The target was the addiction module antidote protein of the HigA family.

Target sequence: MRITIDNTPEPMPMKSSPHPGEIVRKDCIEPLDLTITEAAEGLGVSRKHLSALMNGRAGTSPEMGICSSRALGGSPEGWLTGQMQYDLRQAEEKSDPEVKRFAAA

Starting minibinder: QSLKKLSRKERIETFQKKVELFDRLYEEVKYPPSIDYFELRRYFFETLDKTPEKDFPKVFEKFKKYLEEYIKQQ

Predicted starting complex, target first:
């Protein structure tokens, strides 16, 4: 892995897929020193909904993606991509279906 | 991790600068879905947090080069 200043790159995770609510809590709210109330007001959601998101009980809807991108940066597409990646990772951990590609042979 | 005591204004300004750089990185490399969006964002921010602001352009270019090589190998 190859991204550092000057010499030793740290590994970049290829498929950790953190929940979007963890990003909101740990990477946005905490570094900005926001209260839950301030964050919920800024995102235009109830504190109950924000708490559910931050605890992983709710995901990022398209509307939440718009709100998050305006308040916290990124794009709605980026937030939805992160949500899709999390959901896919969770599904992969729960199942490994035996499904084959349709074939002509 | 950041343990520095920054004012709210300084926290917002730092956050906005990191967001701007990440969004530019994402746009410039046309980031494919196979790279985890939030993990890349987190990693980029963490790297900037360990880096003096005068060296942010170096971090940007290293991440860009890494991503361009990753995309080329896909």
């Amino acid at each position: 892995m190859r991204i550092t200043i000057d010499n030793t790159p740290e590994p970049m995770p290829m498929k950790s897929s953190p929940h979007p609510g963890e990003i909101v809590r740990k990477d946005c709210i905490e570094p900005l020193d926001l209260t839950i109330t301030e964050a919920a007001e800024g995102l235009g959601v109830s504190r109950k909904h924000l708490s559910a998101l931050m605890n992983g009980r709710a995901g990022t809807s398209p509307e939440m993606g718009i709100c998050s991108s305006r308040a916290l940066g990124g794009s709605p597409e980026g937030w939805l991509t992160g949500q899709m990646q999390y959901d896919l990772r969770q599904a992969e951990e729960k199942s490994d279906p035996e499904v084959k590609r349709f074939a002509a042979a | 991790q950041s343990l520095k005591k920054l004012s709210r204004k300084e926290r917002i300004e730092t956050f906005q600068k990191k967001v701007e750089l990440f969004d530019r990185l994402y746009e410039e490399v046309k980031y494919p879905p196979s790279i985890d969006y939030f993990e890349l964002r987190r990693y980029f921010f963490e790297t900037l947090d360990k880096t003096p602001e005068k060296d942010f352009p170096k971090v940007f270019e290293k991440f860009k080069k890494y991503l361009e090589e990753y995309i080329k190998q896909q």

Every structure and every effect on binding described here was computed, not measured in an experiment.

## Trial 1: S34R

S34R, in the binder loop between helices 1 and 2, was predicted to be harmful. The serine had only grazed target M14, and the arginine found no lasting partner. Next door, binder P33 lost its backbone hydrogen bond to target Q85, so the bulkier residue may have unsettled the loop. The starting design remained the baseline.

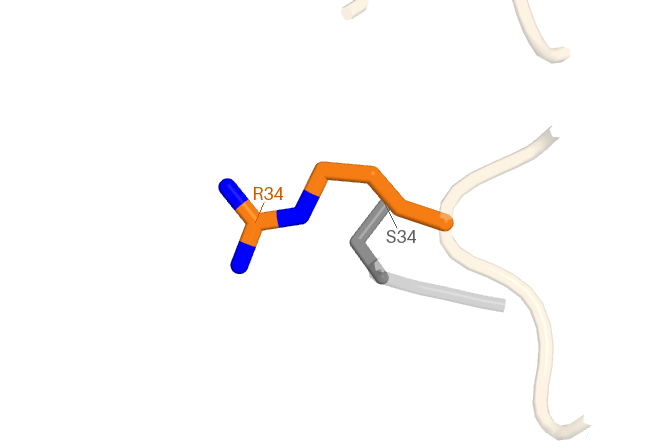
S34R, with the old side chain gray and the new one orange; target residues, blue in close-ups, are too distant to appear here. Each close-up shows one of several predicted models, with close polar atoms joined by dashes; some don't hold up in repeat predictions, and the text doesn't count them.

## Trial 2: E39Q

On helix 2, E39Q left the modelled interface about as good as before and was not kept. The glutamate had rested against target P13 and hydrogen-bonded to S16. The glutamine bonded to the S16 backbone and leaned on target P18, apparently an even exchange.

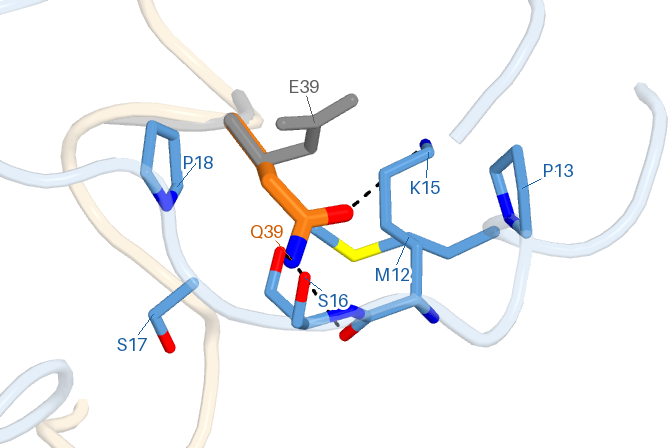
E39Q beside target P13, S16 and P18.

## Trial 3: Y66E

The modelled interface improved with Y66E, on helix 3, and this variant became the baseline. The tyrosine had lain against target M12, whereas the glutamate met target I3 and hydrogen-bonded to the T4 backbone. Binder Y43 also gained packing and a backbone hydrogen bond with target I3, and binder T47 reached target I5. The benefit probably came from this broader hold on the target's N-terminal segment.

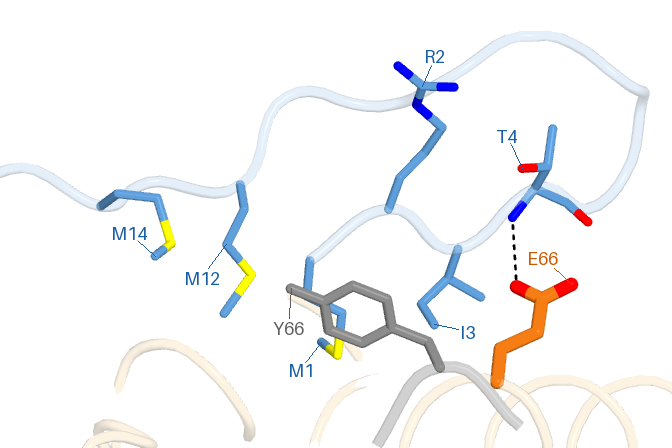
Y66E with target I3, T4 and M12.

## Trial 4: R8I

R8I, early in helix 1, made the design less likely to bind, by the model, and was dropped. The arginine had formed a salt bridge with target E38 and a hydrogen bond to the D33 backbone. A short, nonpolar isoleucine side chain could supply neither and merely brushed target L32 and D33. New contacts from binder R41 and F45 to target D27 evidently did not compensate.

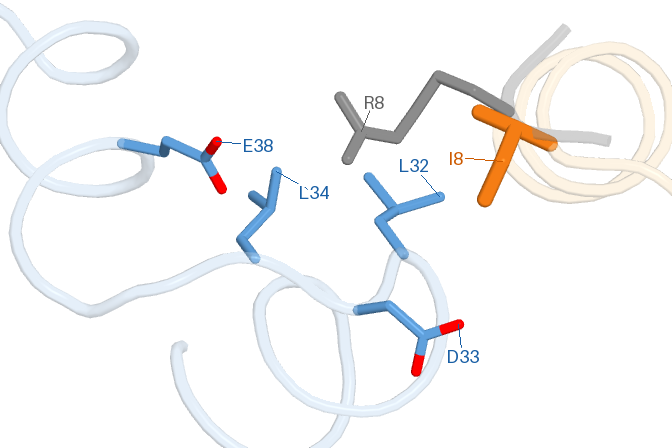
R8I near target L32, D33 and E38.

## Trial 5: K62H

With K62H, on helix 3, the modelled interface deteriorated sharply, so the lysine stayed. The histidine preserved the hydrogen bond to the backbone of target T4 and added packing against I3 and T4. Binder T47 did lose target I5, but the contacts did not readily explain so large a decline.

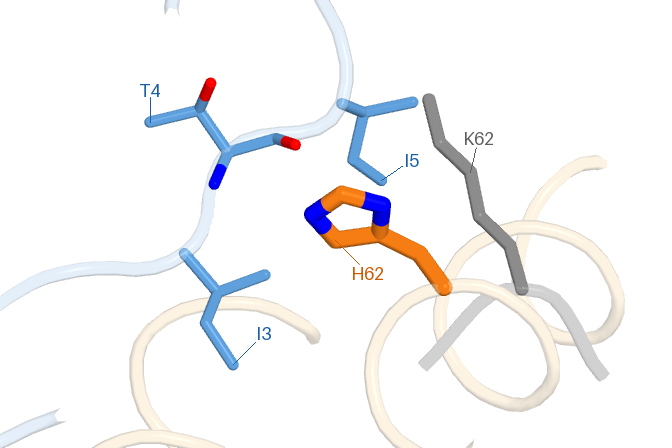
K62H alongside target I3, T4 and I5.

## Trial 6: Y26D

Y26D, late in helix 1, was expected to enhance affinity and was carried forward. The tyrosine had only skimmed target S75, G78 and T81, while the aspartate hydrogen-bonded to S75. Binder F22 settled onto target G74, and binder Y37 gained contacts with target S75 and W79, although binder P33 lost its bond to target Q85. A small hydrogen-bond acceptor may have let its neighbours sit closer to this glycine-rich turn.

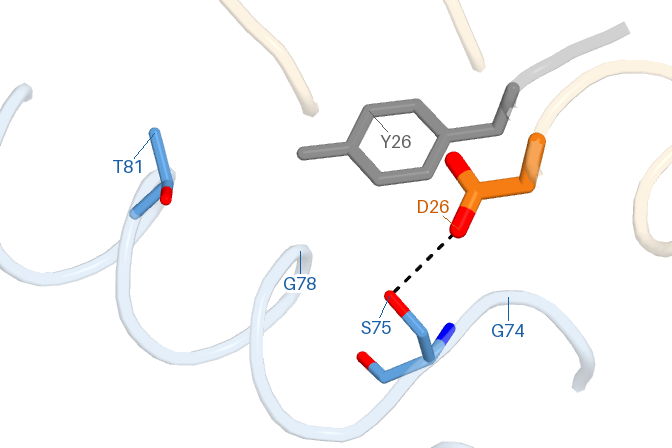
Y26D facing target G74, S75, G78 and T81.

## Trial 7: E39K

Reversing a helix 2 charge with E39K was predicted to be harmless, but no better, and the baseline stood. By now the glutamate lay only against target P18. The lysine kept that contact, added target K15 and S16, and hydrogen-bonded to the K15 backbone, while binder Y37 lost its bond to target S75. Charge at position 39 seemed to matter little.

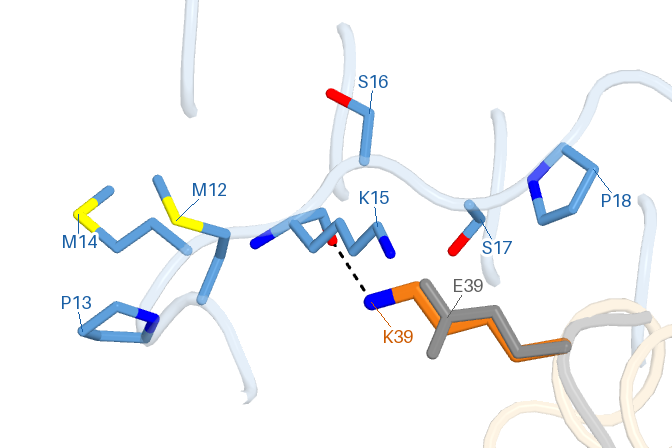
E39K next to target K15, S16 and P18.

## Trial 8: D26T

D26T was expected to reduce affinity greatly, and the aspartate was retained. The threonine made no stable contact, and the hydrogen bonds to target S75 from position 26 and binder Y37 disappeared. New contacts elsewhere did not make up the difference. Neutral and branched close to the backbone, threonine perhaps lacked the reach or charge that suited aspartate to this turn.

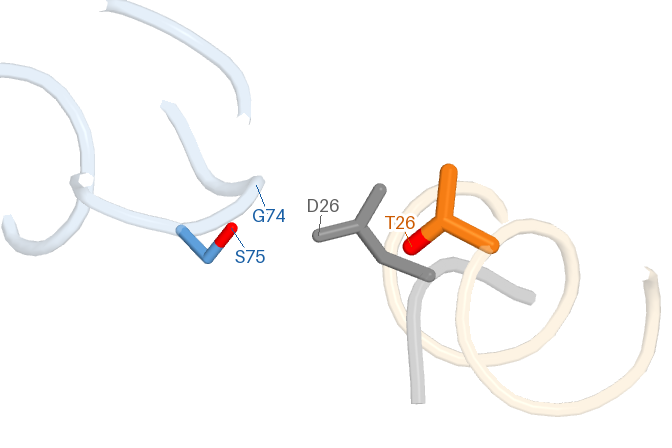
D26T opposite target G74 and S75.

## Trial 9: Y70I

Near the end of helix 3, Y70I made no appreciable difference to predicted binding and was not adopted. The tyrosine had packed against target M1, and the isoleucine packed against target I5 instead. One hydrophobic contact with the N-terminal segment seemed as useful as the other.

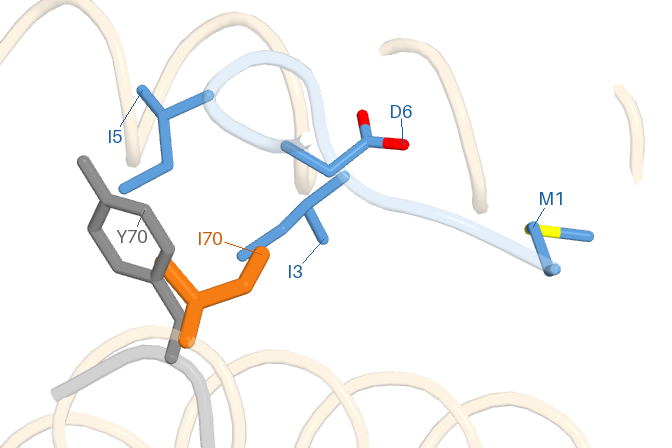
Y70I among target M1, I3, I5 and D6.

## Trial 10: T14N, F15W and E39Q

Together, T14N and F15W on helix 1 and E39Q on helix 2 were predicted to be helpful, and all three entered the baseline. Position 14 had no persistent target contact before or after. The tryptophan kept the phenylalanine's packing against target L32 and L72 but lost C28, and the glutamine added a hydrogen bond to target S16. Binder R8 and R11 lost hydrogen bonds to the target backbone. The contacts gave no clear reason for the gain, and no single mutation could be credited; E39Q alone had been neutral in the starting design.

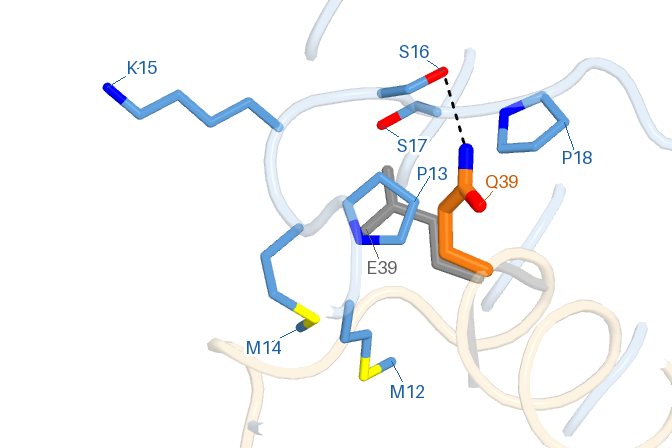
E39Q, one of the three mutations, with target S16 and P18.

## Trial 11: F38M

By the model, F38M on helix 2 left the design about as likely to bind, and the phenylalanine stayed. The methionine occupied the same pocket, lined by target P18, P20, I23, W79 and G82. This suggested that a sizeable hydrophobic side chain sufficed, with or without a ring.

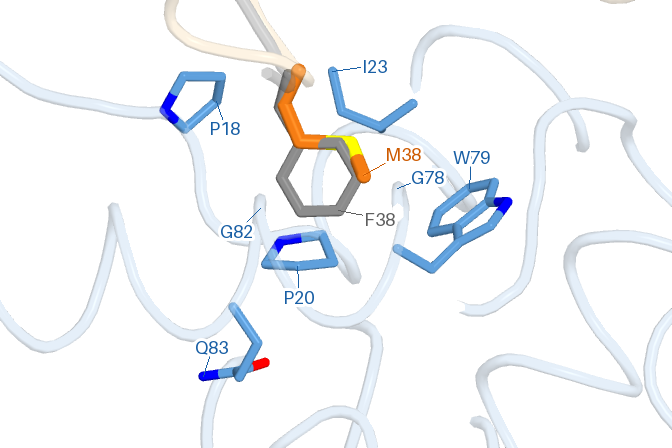
F38M surrounded by target P18, P20, I23, W79 and G82.

## Trial 12: R8K, Y37D and Q39K

Combining R8K on helix 1 with Y37D and Q39K on helix 2 was predicted to be very harmful, and none was kept. Binder K8, though still positive, lost the salt bridge to target E38. Binder D37 kept the backbone hydrogen bond to target Q85 but touched T81 instead of G78, and binder K39 traded target S16 and P18 for the K15 backbone. Binder Y43 and K62 also lost hydrogen bonds to target E10 and T4, respectively. Since lysine at 39 had been tolerated earlier, the other two mutations were likelier causes, though neither was isolated.

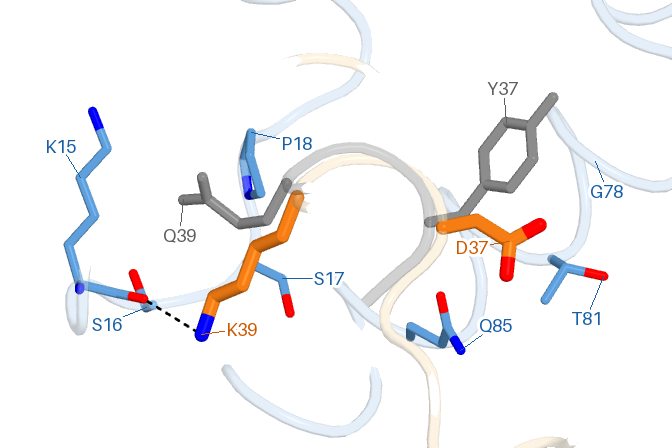
Q39K and Y37D with target K15, S16, P18, G78, T81 and Q85.

## Trial 13: R41M

R41M, on helix 2, was expected to leave affinity essentially unchanged and was not carried forward. The arginine's hydrogen bond to the backbone of target L72 gave way to methionine packing against target I23 and W79. That nonpolar contact may have offset the lost bond, along with those binder Y43 had made to target I3 and E10.

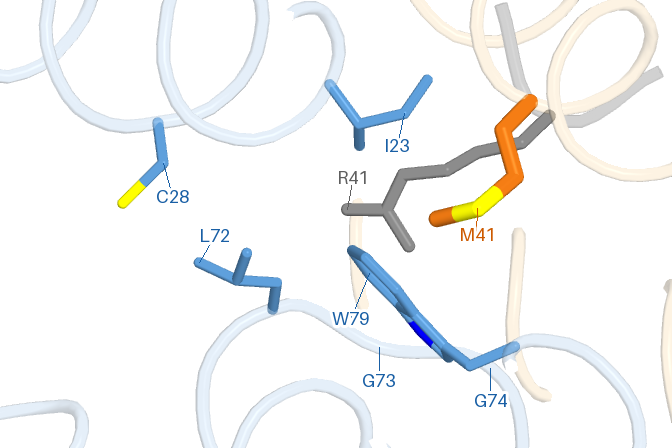
R41M near target I23, L72 and W79.

## Trial 14: W15S

Removing a large helix 1 side chain with W15S was predicted to be harmless, though the baseline kept its tryptophan. Packing against target L32 and L72 dwindled to glancing contact with D27 and L32. Binder R8 and R11 regained hydrogen bonds to the backbone of target D33 and P31, possibly compensating. Binder D26 also lost a hydrogen bond to target S75, so that bond alone probably did not explain the aspartate's advantage.

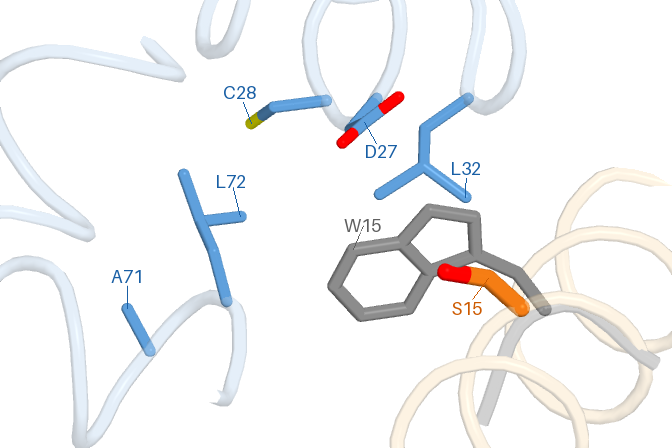
W15S beside target D27, L32 and L72.

## Trial 15: R42N

The modelled interface neither improved nor deteriorated appreciably with R42N, on helix 2, and the baseline held. The arginine had formed salt bridges with target E22 and D27, whereas the asparagine hardly reached P18 and I23. Binder R41 took over the pairing with D27, which may have cushioned the loss. The salt bridge from binder R8 to target E38 also disappeared, so it was apparently not indispensable.

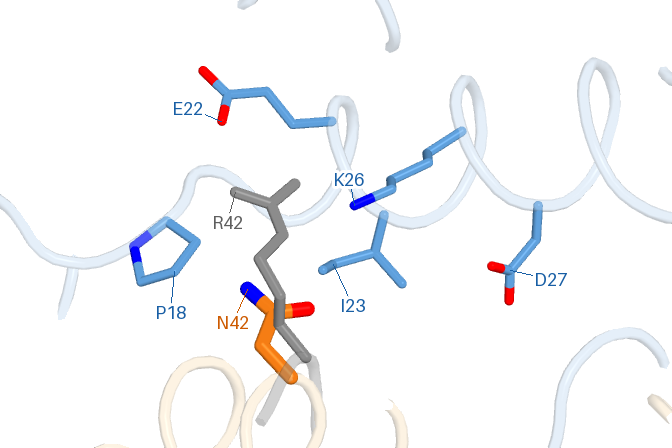
R42N with target P18, E22, I23 and D27.

## Trial 16: W15L, Y37D and K62E

With W15L, Y37D and K62E, one on each helix, the design was far less likely to bind, by the model, and the set was discarded. The leucine held target L32 but lost L72, the aspartate gave up packing against target G78, and the glutamate lost its hold on target T4. Binder Y43 also let go of target I3. Position 15 had already tolerated serine, which pointed toward Y37D or K62E, but their effects could not be separated.

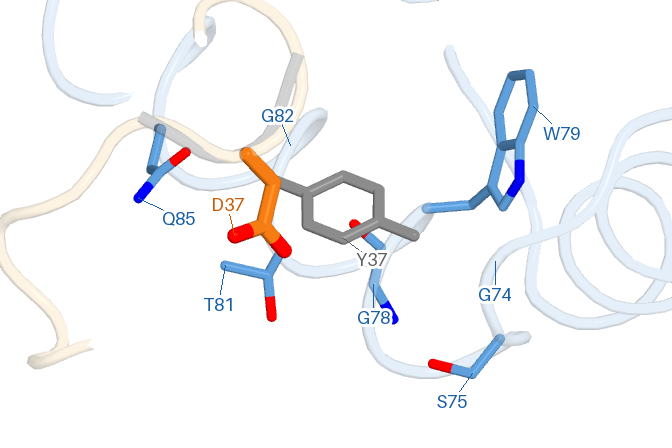
Y37D, one of the three mutations, near target G78, T81 and Q85.

## Trial 17: D23Q

D23Q, on helix 1, was expected to reduce affinity and was not kept. Like the aspartate, the glutamine hydrogen-bonded to the backbone of target G74, and it added packing there. The contacts did not account for the decline, although the shorter, charged side chain may have suited this turn better.

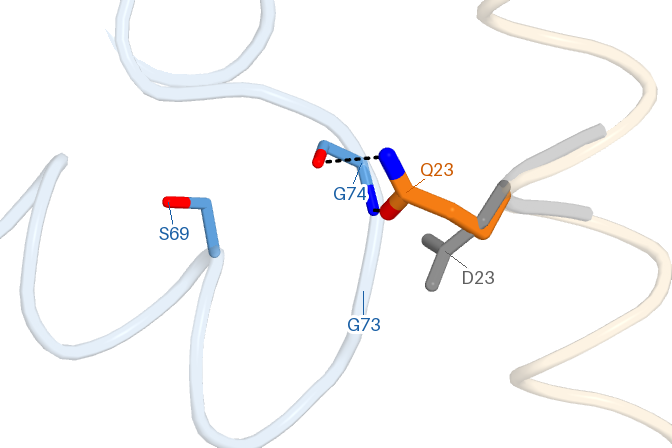
D23Q beside target S69, G73 and G74.

## The best design and what the predictions favored

The best design was the baseline from trial 10, carrying T14N, F15W, Y26D, E39Q and Y66E. By the model, it was far more likely to bind than the starting design, and its interface was predicted with confidence.

Final sequence: QSLKKLSRKERIENWQKKVELFDRLDEEVKYPPSIDYFQLRRYFFETLDKTPEKDFPKVFEKFKKELEEYIKQQ

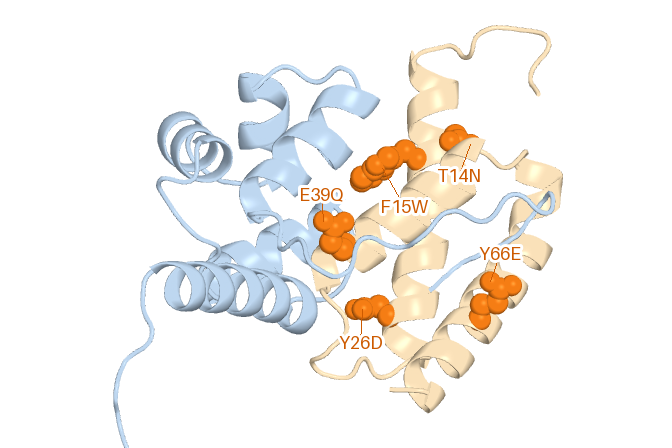
The final complex, with the target pale blue, the binder pale orange and the side chains that differ from the start as orange spheres.

At the centre of the interface, the predictions favored a sizeable hydrophobic residue at binder position 38, with phenylalanine and methionine serving equally in the pocket around target I23 and W79. Beside it, binder Y37 lay over target G78. Aspartate at binder positions 23 and 26 best suited the target's G74–S75 turn. Along the target's N-terminal segment, the preference was for lysine at 62 and glutamate at 66, supported by binder Y43, while arginine at 8 best suited the acidic edge at target D33 and E38.

Binder positions 15, 39, 41, 42 and 70 tolerated the single substitutions tried, even when conspicuous contacts were lost. The predictions argued against isoleucine at 8, glutamine at 23, threonine or tyrosine at 26, arginine at 34 and histidine at 62. Aspartate at 37, lysine at 8 and glutamate at 62 also warranted caution, though they appeared only in combinations predicted to be very harmful.